Editing a nanobody against a Hexamita inflata cyclophilin-like protein

The nanobody covers a loop of mixed aromatic and polar residues, together with neighbouring strands, on a cyclophilin-like domain-containing protein from Hexamita inflata. All structures and binding effects described here are computed, not measured.

Target sequence: MSIHIYSNKNDYLVAELLSVADKTANIQIHNIDQSLEARSVPIEELIPLCSGKDALPKGTKVLAMWFDDQSAMYCINYYEAELVYDYNPGASFSVQLKFGQANKNQIVDVRTVALM

Starting nanobody sequence: QVQLVESGGGVVQPGRSLRLSCAASGSISSMEHIGWYRQAPGKQRELVASINQRYNLINYADSVKGRFTISRDNSKNTMYLQMNSLKPEDTAVYYCYALDASSPSLLLLNQKPYWGQGTQVTVSS

In silico complex, binder last:
Amino acid sequence: MSIHIYSNKNDYLVAELLSVADKTANIQIHNIDQSLEARSVPIEELIPLCSGKDALPKGTKVLAMWFDDQSAMYCINYYEAELVYDYNPGASFSVQLKFGQANKNQIVDVRTVALM
Amino acid sequence: QVQLVESGGGVVQPGRSLRLSCAASGSISSMEHIGWYRQAPGKQRELVASINQRYNLINYADSVKGRFTISRDNSKNTMYLQMNSLKPEDTAVYYCYALDASSPSLLLLNQKPYWGQGTQVTVSS
Repeated sequence: MSIHIYSNKNDYLVAELLSVADKTANIQIHNIDQSLEARSVPIEELIPLCSGKDALPKGTKVLAMWFDDQSAMYCINYYEAELVYDYNPGASFSVQLKFGQANKNQIVDVRTVALM
Repeated sequence: QVQLVESGGGVVQPGRSLRLSCAASGSISSMEHIGWYRQAPGKQRELVASINQRYNLINYADSVKGRFTISRDNSKNTMYLQMNSLKPEDTAVYYCYALDASSPSLLLLNQKPYWGQGTQVTVSS
């Protein structure tokens, strides 16, 4: 199974891709309240995570999980962020992200983010 | 199940050093994150230092950068916090933590946090 991002009107949610048939994806959505929701959607509505093989310039807009320092856990959904420095594939997958709430930047693995 | 036990807290004068230890009852080498939090009276718990072990990313709170150092000893299932140049504002209960988030997806659908009981650090003149 692979993880994708499902964008509804209000949120960027974790979606497990269960199967694909005829350009329709059967997914399990993880709602913010942690409930699970099965859905069939066009595969084009799913956003894949980055492979880490391509360079990304500073300022690239991405979707990323937020690590909540208070709970010491990742939040279940995705938030908009942008790269603070260029990412070049090579020895490290690390990227530094600025999230829009003027919080501290976070360092994550680029393979856990998605391009907007 | 992993149990975490802190030690090394105490009362010290400003400018002095302490070294905290956190012994785990099981392996911590597979944990996604390990680290230290602290909570002062009347304040919310805050991150002090952490290691993302999957990617070797170390994060420190701004208030402790250059003074505190997180480390670990895999052979002893123990993590440490070296606290130098202690200030009164460092007074708090210090907790070690570990996050088991080993998932093929890296999307943390099965996160399990473990917390220690805490050790008191008091910095006063």

Residues are numbered sequentially along each chain, not by an antibody scheme. At the start, the binder's framework, CDR1 and CDR3 meet the target loop from F67 to Y74, while CDR2 reaches target I107 and D109. Each round edits the parent sequence, meaning the best design so far.

What happens with L107->W and Q111->K? Predicted affinity falls, and both edits are dropped. Binder W107 gains contact with target M65, V108 and T112 and a hydrogen bond to Y74. However, binder K111 loses the glutamine's hydrogen bond to the target Y74 backbone and only grazes M73, a loss that may outweigh the new packing.

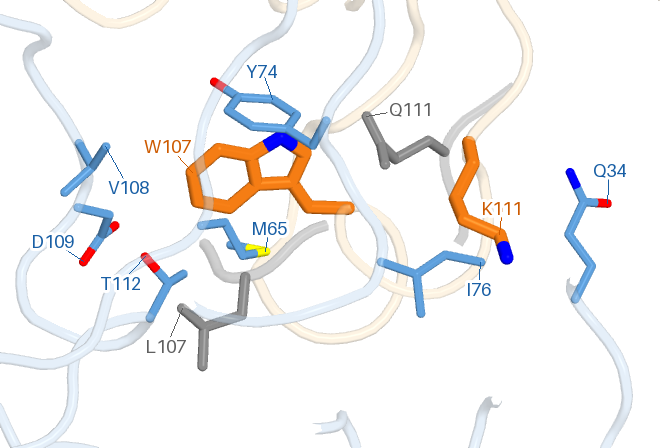
L107->W and Q111->K near target M65, Y74, V108 and T112, with the old binder overlaid on the new pose, old side chains gray, new ones orange and target residues blue. Dashes in these pictures mark polar contacts in a single prediction; the description keeps to bonds found in a majority of the models.

How does the binder fare with Y55->F and L57->Y? It is expected to be a stronger binder and becomes the parent sequence. Binder Y55 meets only target D109, whereas F55 also lies against F93, S94, I107 and V108, perhaps because a ring without a hydroxyl suits this partly hydrophobic patch. Binder Y57 keeps contact with target I107 and adds a hydrogen bond to its backbone.

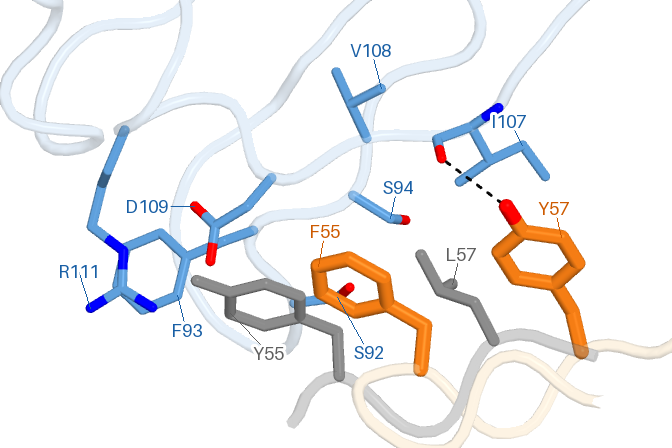
Y55->F and L57->Y beside target F93, S94, I107, V108 and D109.

What do Q111->V and P113->Y do? The pair is predicted to be harmful and is discarded. Binder V111 gives up the glutamine's hold on target M73 and Y74, and binder H33 loses Y74 too. Binder Y113 forms its own hydrogen bond to the target Y74 backbone, which apparently does not compensate.

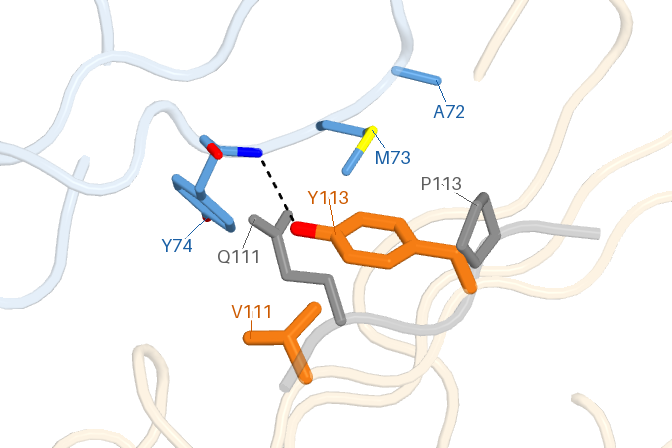
Q111->V and P113->Y beside target A72, M73 and Y74.

What follows from F55->M with L99->Y? This design is less likely to bind, by the model, so the parent sequence stands. Binder M55 loses target F93 and V108, suggesting that a flexible chain fills the patch less well than a ring. Binder Y99 adds target F67, but binder H33 parts from target Y74.

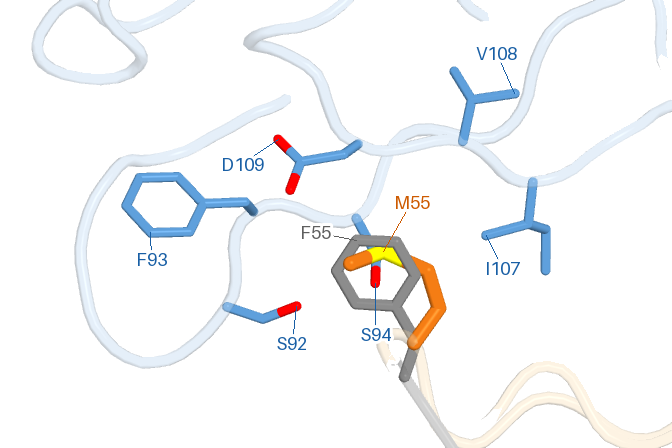
F55->M near target F93, S94, I107 and V108.

How do Y57->S and Y97->F compare with the parent sequence? They are predicted to be neutral and are not kept. Binder S57 loses the hydrogen bond to the target I107 backbone, while binder F97 rests on target A72 as the tyrosine does. Neither that bond nor the binder Y97 hydroxyl seems essential.

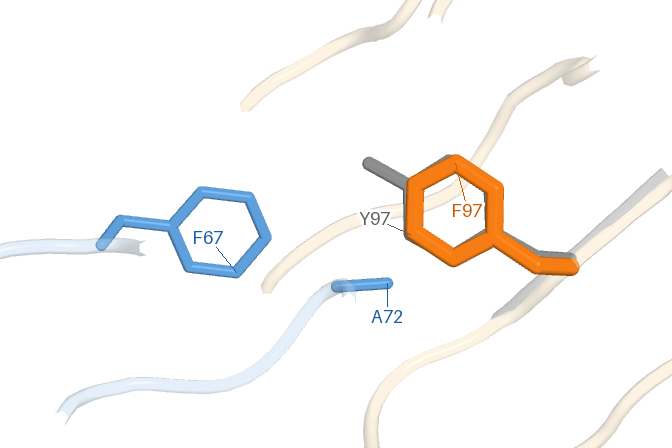
Y97->F beside target F67 and A72.

What is the effect of H33->F and L107->R? Predicted affinity hardly moves, and neither edit is retained. Binder F33 keeps contact with target F67 and Y74 without the histidine's hydrogen bond, so ring packing may suffice here. Binder R107 only brushes target T112, which the leucine lies against.

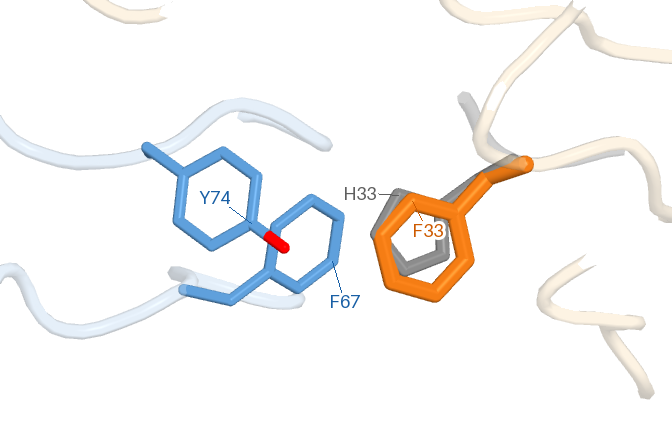
H33->F beside target F67 and Y74.

What if Y97->F is paired with L109->F? The edits are predicted to be harmless, but they are not carried forward. Binder F97 again stays on target A72. Binder F109 reaches target I3, V14 and H30, where the leucine has no lasting contact, so extra packing need not improve the prediction.

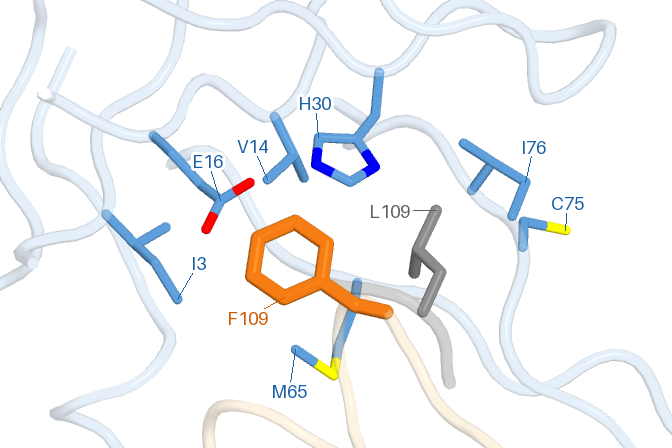
L109->F near target I3, V14 and H30.

Where do F55->H and Q111->K lead? The design is about as likely to bind, by the model, and is set aside. Binder K111 loses target M73 and Y74. Binder H55 gives up target F93 but hydrogen-bonds to S94 and the D109 backbone, polar contacts that may offset the missing glutamine.

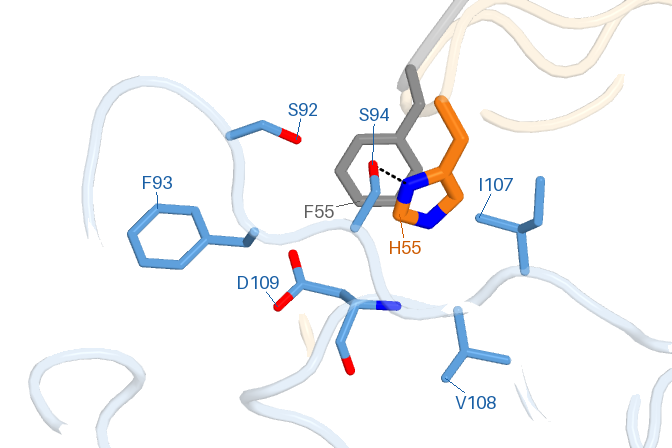
F55->H near target F93, S94 and D109.

What comes of L106->E and P113->R? They are predicted to be neutral, leaving the parent sequence unchanged. Binder position 106 makes no stable contact with either side chain. Binder R113 keeps target M73 and adds A72 and a hydrogen bond to the S71 backbone, while binder E32 and H33 each lose a contact with target Y74.

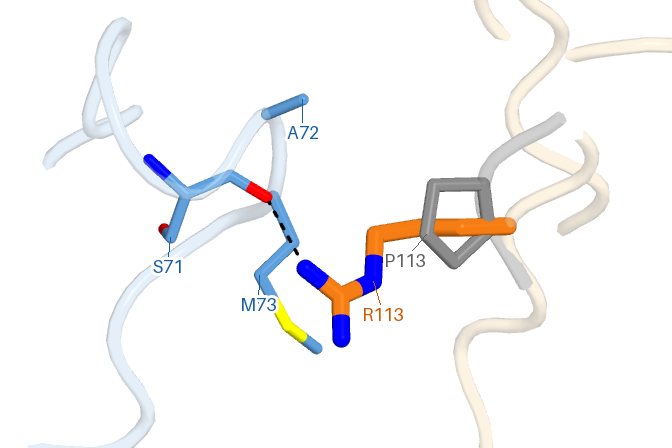
P113->R beside target S71, A72 and M73.

How does the design respond to R54->Q and L99->F? It is expected to be a weaker binder and is dropped. Binder Q54 trades a salt bridge with target D109 for a hydrogen bond to S94. Binder F99, like the earlier tyrosine, gains target F67 as binder H33 loses target Y74, so a ring at binder position 99 may crowd its neighbour. Either edit could be responsible.

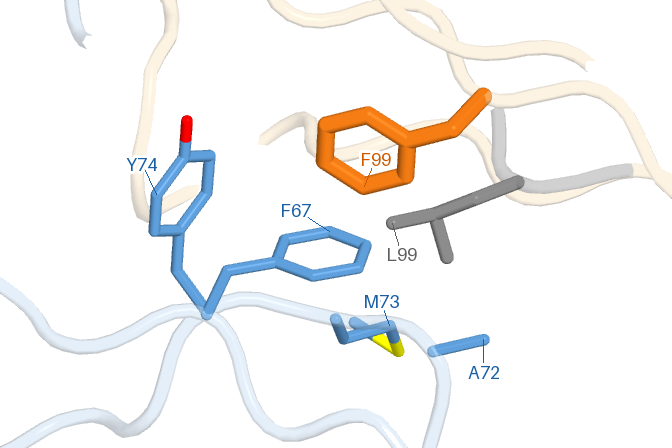
L99->F beside target F67, M73 and Y74.

What about L109->V with Q111->I? The combination is predicted to be deleterious and is not kept. Neither leucine nor valine at binder position 109 holds a steady contact here. Binder I111 only skims target M73 and has no side-chain amide to bond with the Y74 backbone, making it the likelier cause.

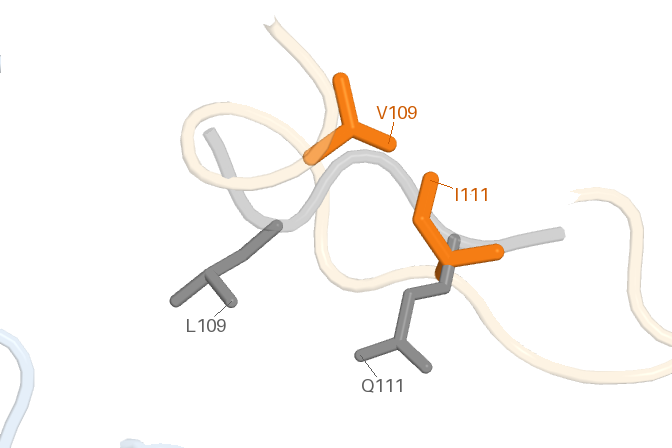
L109->V and Q111->I, with the old binder overlaid on the new pose and no target residue near enough to draw.

What results from E32->D and Y57->S? Predicted affinity stays about level, and the parent sequence remains. Binder D32 preserves the hydrogen bond to target Y74 and also presses against that residue. Binder S57 lets go of target I107, again suggesting that the tyrosine is dispensable.

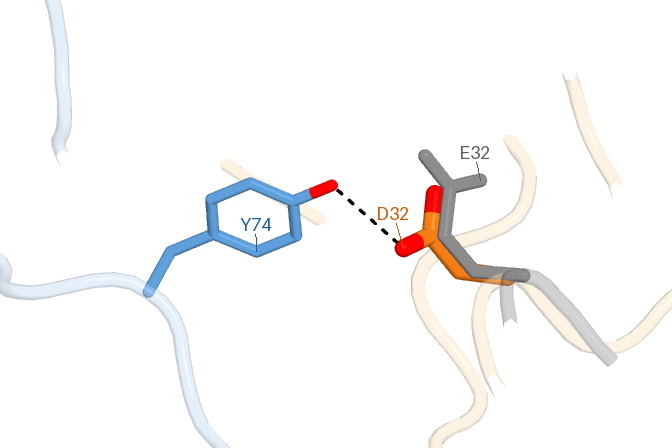
E32->D beside target Y74.

How do H33->R and N52->D turn out? They are predicted to be beneficial, and both enter the parent sequence. Binder R33 keeps the contact with target F67 and the hydrogen bond to Y74, though not the histidine's packing against Y74. Binder D52 just reaches target I107, where the asparagine has no regular contact. The gain may be indirect, since binder E32 now leans on target Y74 and binder R54 hydrogen-bonds to it.

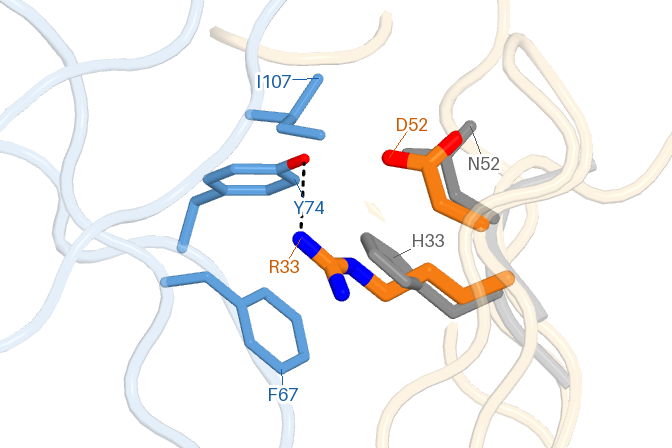
H33->R and N52->D near target F67, Y74 and I107.

What changes with D52->W and R54->Q? Predicted affinity falls, so both edits are discarded. Binder W52 settles on target I107 and V108 while binder F55 loses those same residues, as though the rings compete for one patch. Binder Q54 also lacks the arginine's hydrogen bond to target Y74.

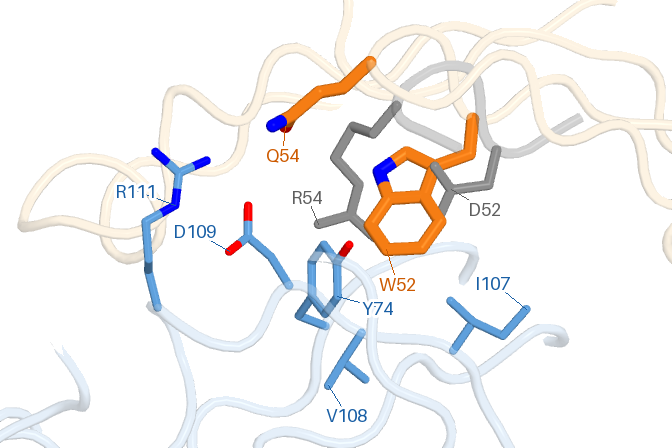
D52->W and R54->Q near target Y74, I107, V108 and D109.

What do L108->T and L109->I bring? The design is more likely to bind, by the model, and becomes the parent sequence. Binder L108 touches only target M65, whereas T108 adds Y74, C75 and I76 and hydrogen-bonds to the I76 backbone. Its small, hydroxyl-bearing side chain may let CDR3 sit closer. Binder I109 extends the leucine's contact with target H30 to V14 and E16, so both edits may contribute.

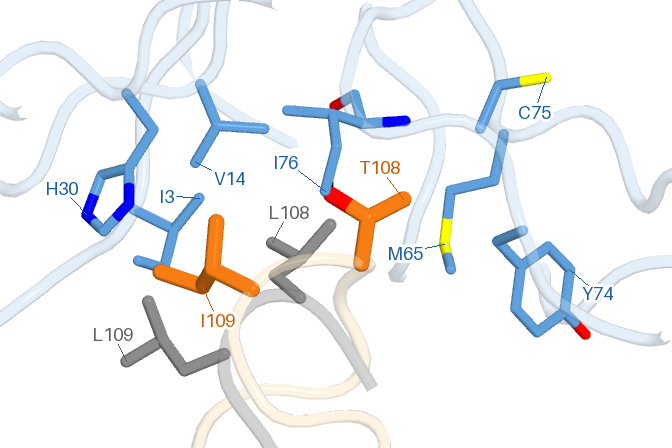
L108->T and L109->I near target V14, H30, M65, Y74 and I76.

How do Y57->Q and P113->R fare together? They are predicted to be neutral and are not adopted. Binder Q57 lies against target I107 as the tyrosine does. Binder R113 keeps target M73 and again bonds to the S71 backbone, without evident benefit.

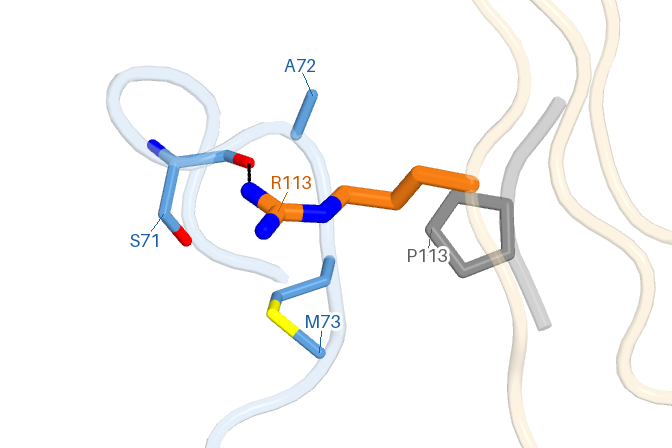
P113->R beside target S71, A72 and M73.

The best design overall carries H33->R, N52->D, Y55->F, L57->Y, L108->T and L109->I. It is expected to be a far stronger binder than the start, although its modelled interface is only moderately certain.

Final sequence: QVQLVESGGGVVQPGRSLRLSCAASGSISSMERIGWYRQAPGKQRELVASIDQRFNYINYADSVKGRFTISRDNSKNTMYLQMNSLKPEDTAVYYCYALDASSPSLLTINQKPYWGQGTQVTVSS

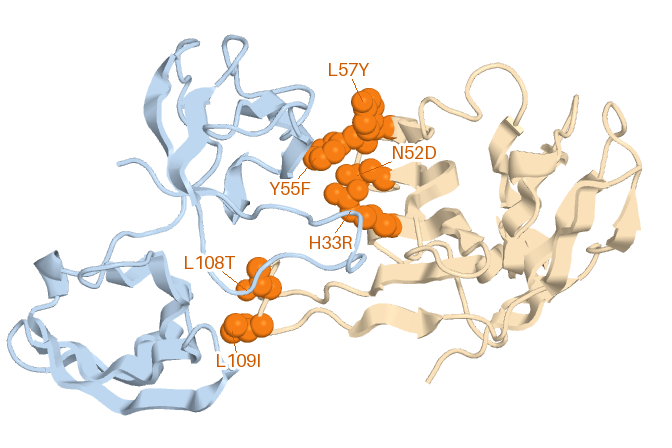
The final complex, with the target pale blue, the binder pale orange and side chains that differ from the start as orange spheres.

The predictions favor a binder that surrounds target Y74 with hydrogen-bonding side chains, here E32, R33, R54 and Q111, while framework residues cover target D69, Q70 and A72. They also favor a ring such as phenylalanine at binder position 55, against target I107 and V108, and a small polar threonine at binder position 108 beside a hydrophobic isoleucine at 109. Binder positions 57 and 97 appear more forgiving.

The predictions argue against replacing binder Q111, which is tolerated only alongside F55->H. They also disfavor designs with glutamine at binder position 54, methionine at 55, an aromatic ring at 99 or a bulky tryptophan at 52. Because every edit comes in a pair, these single-position preferences remain inferences. On this surface, the predictions favor new contacts that preserve the binder's hold on target Y74 and the I107 strand.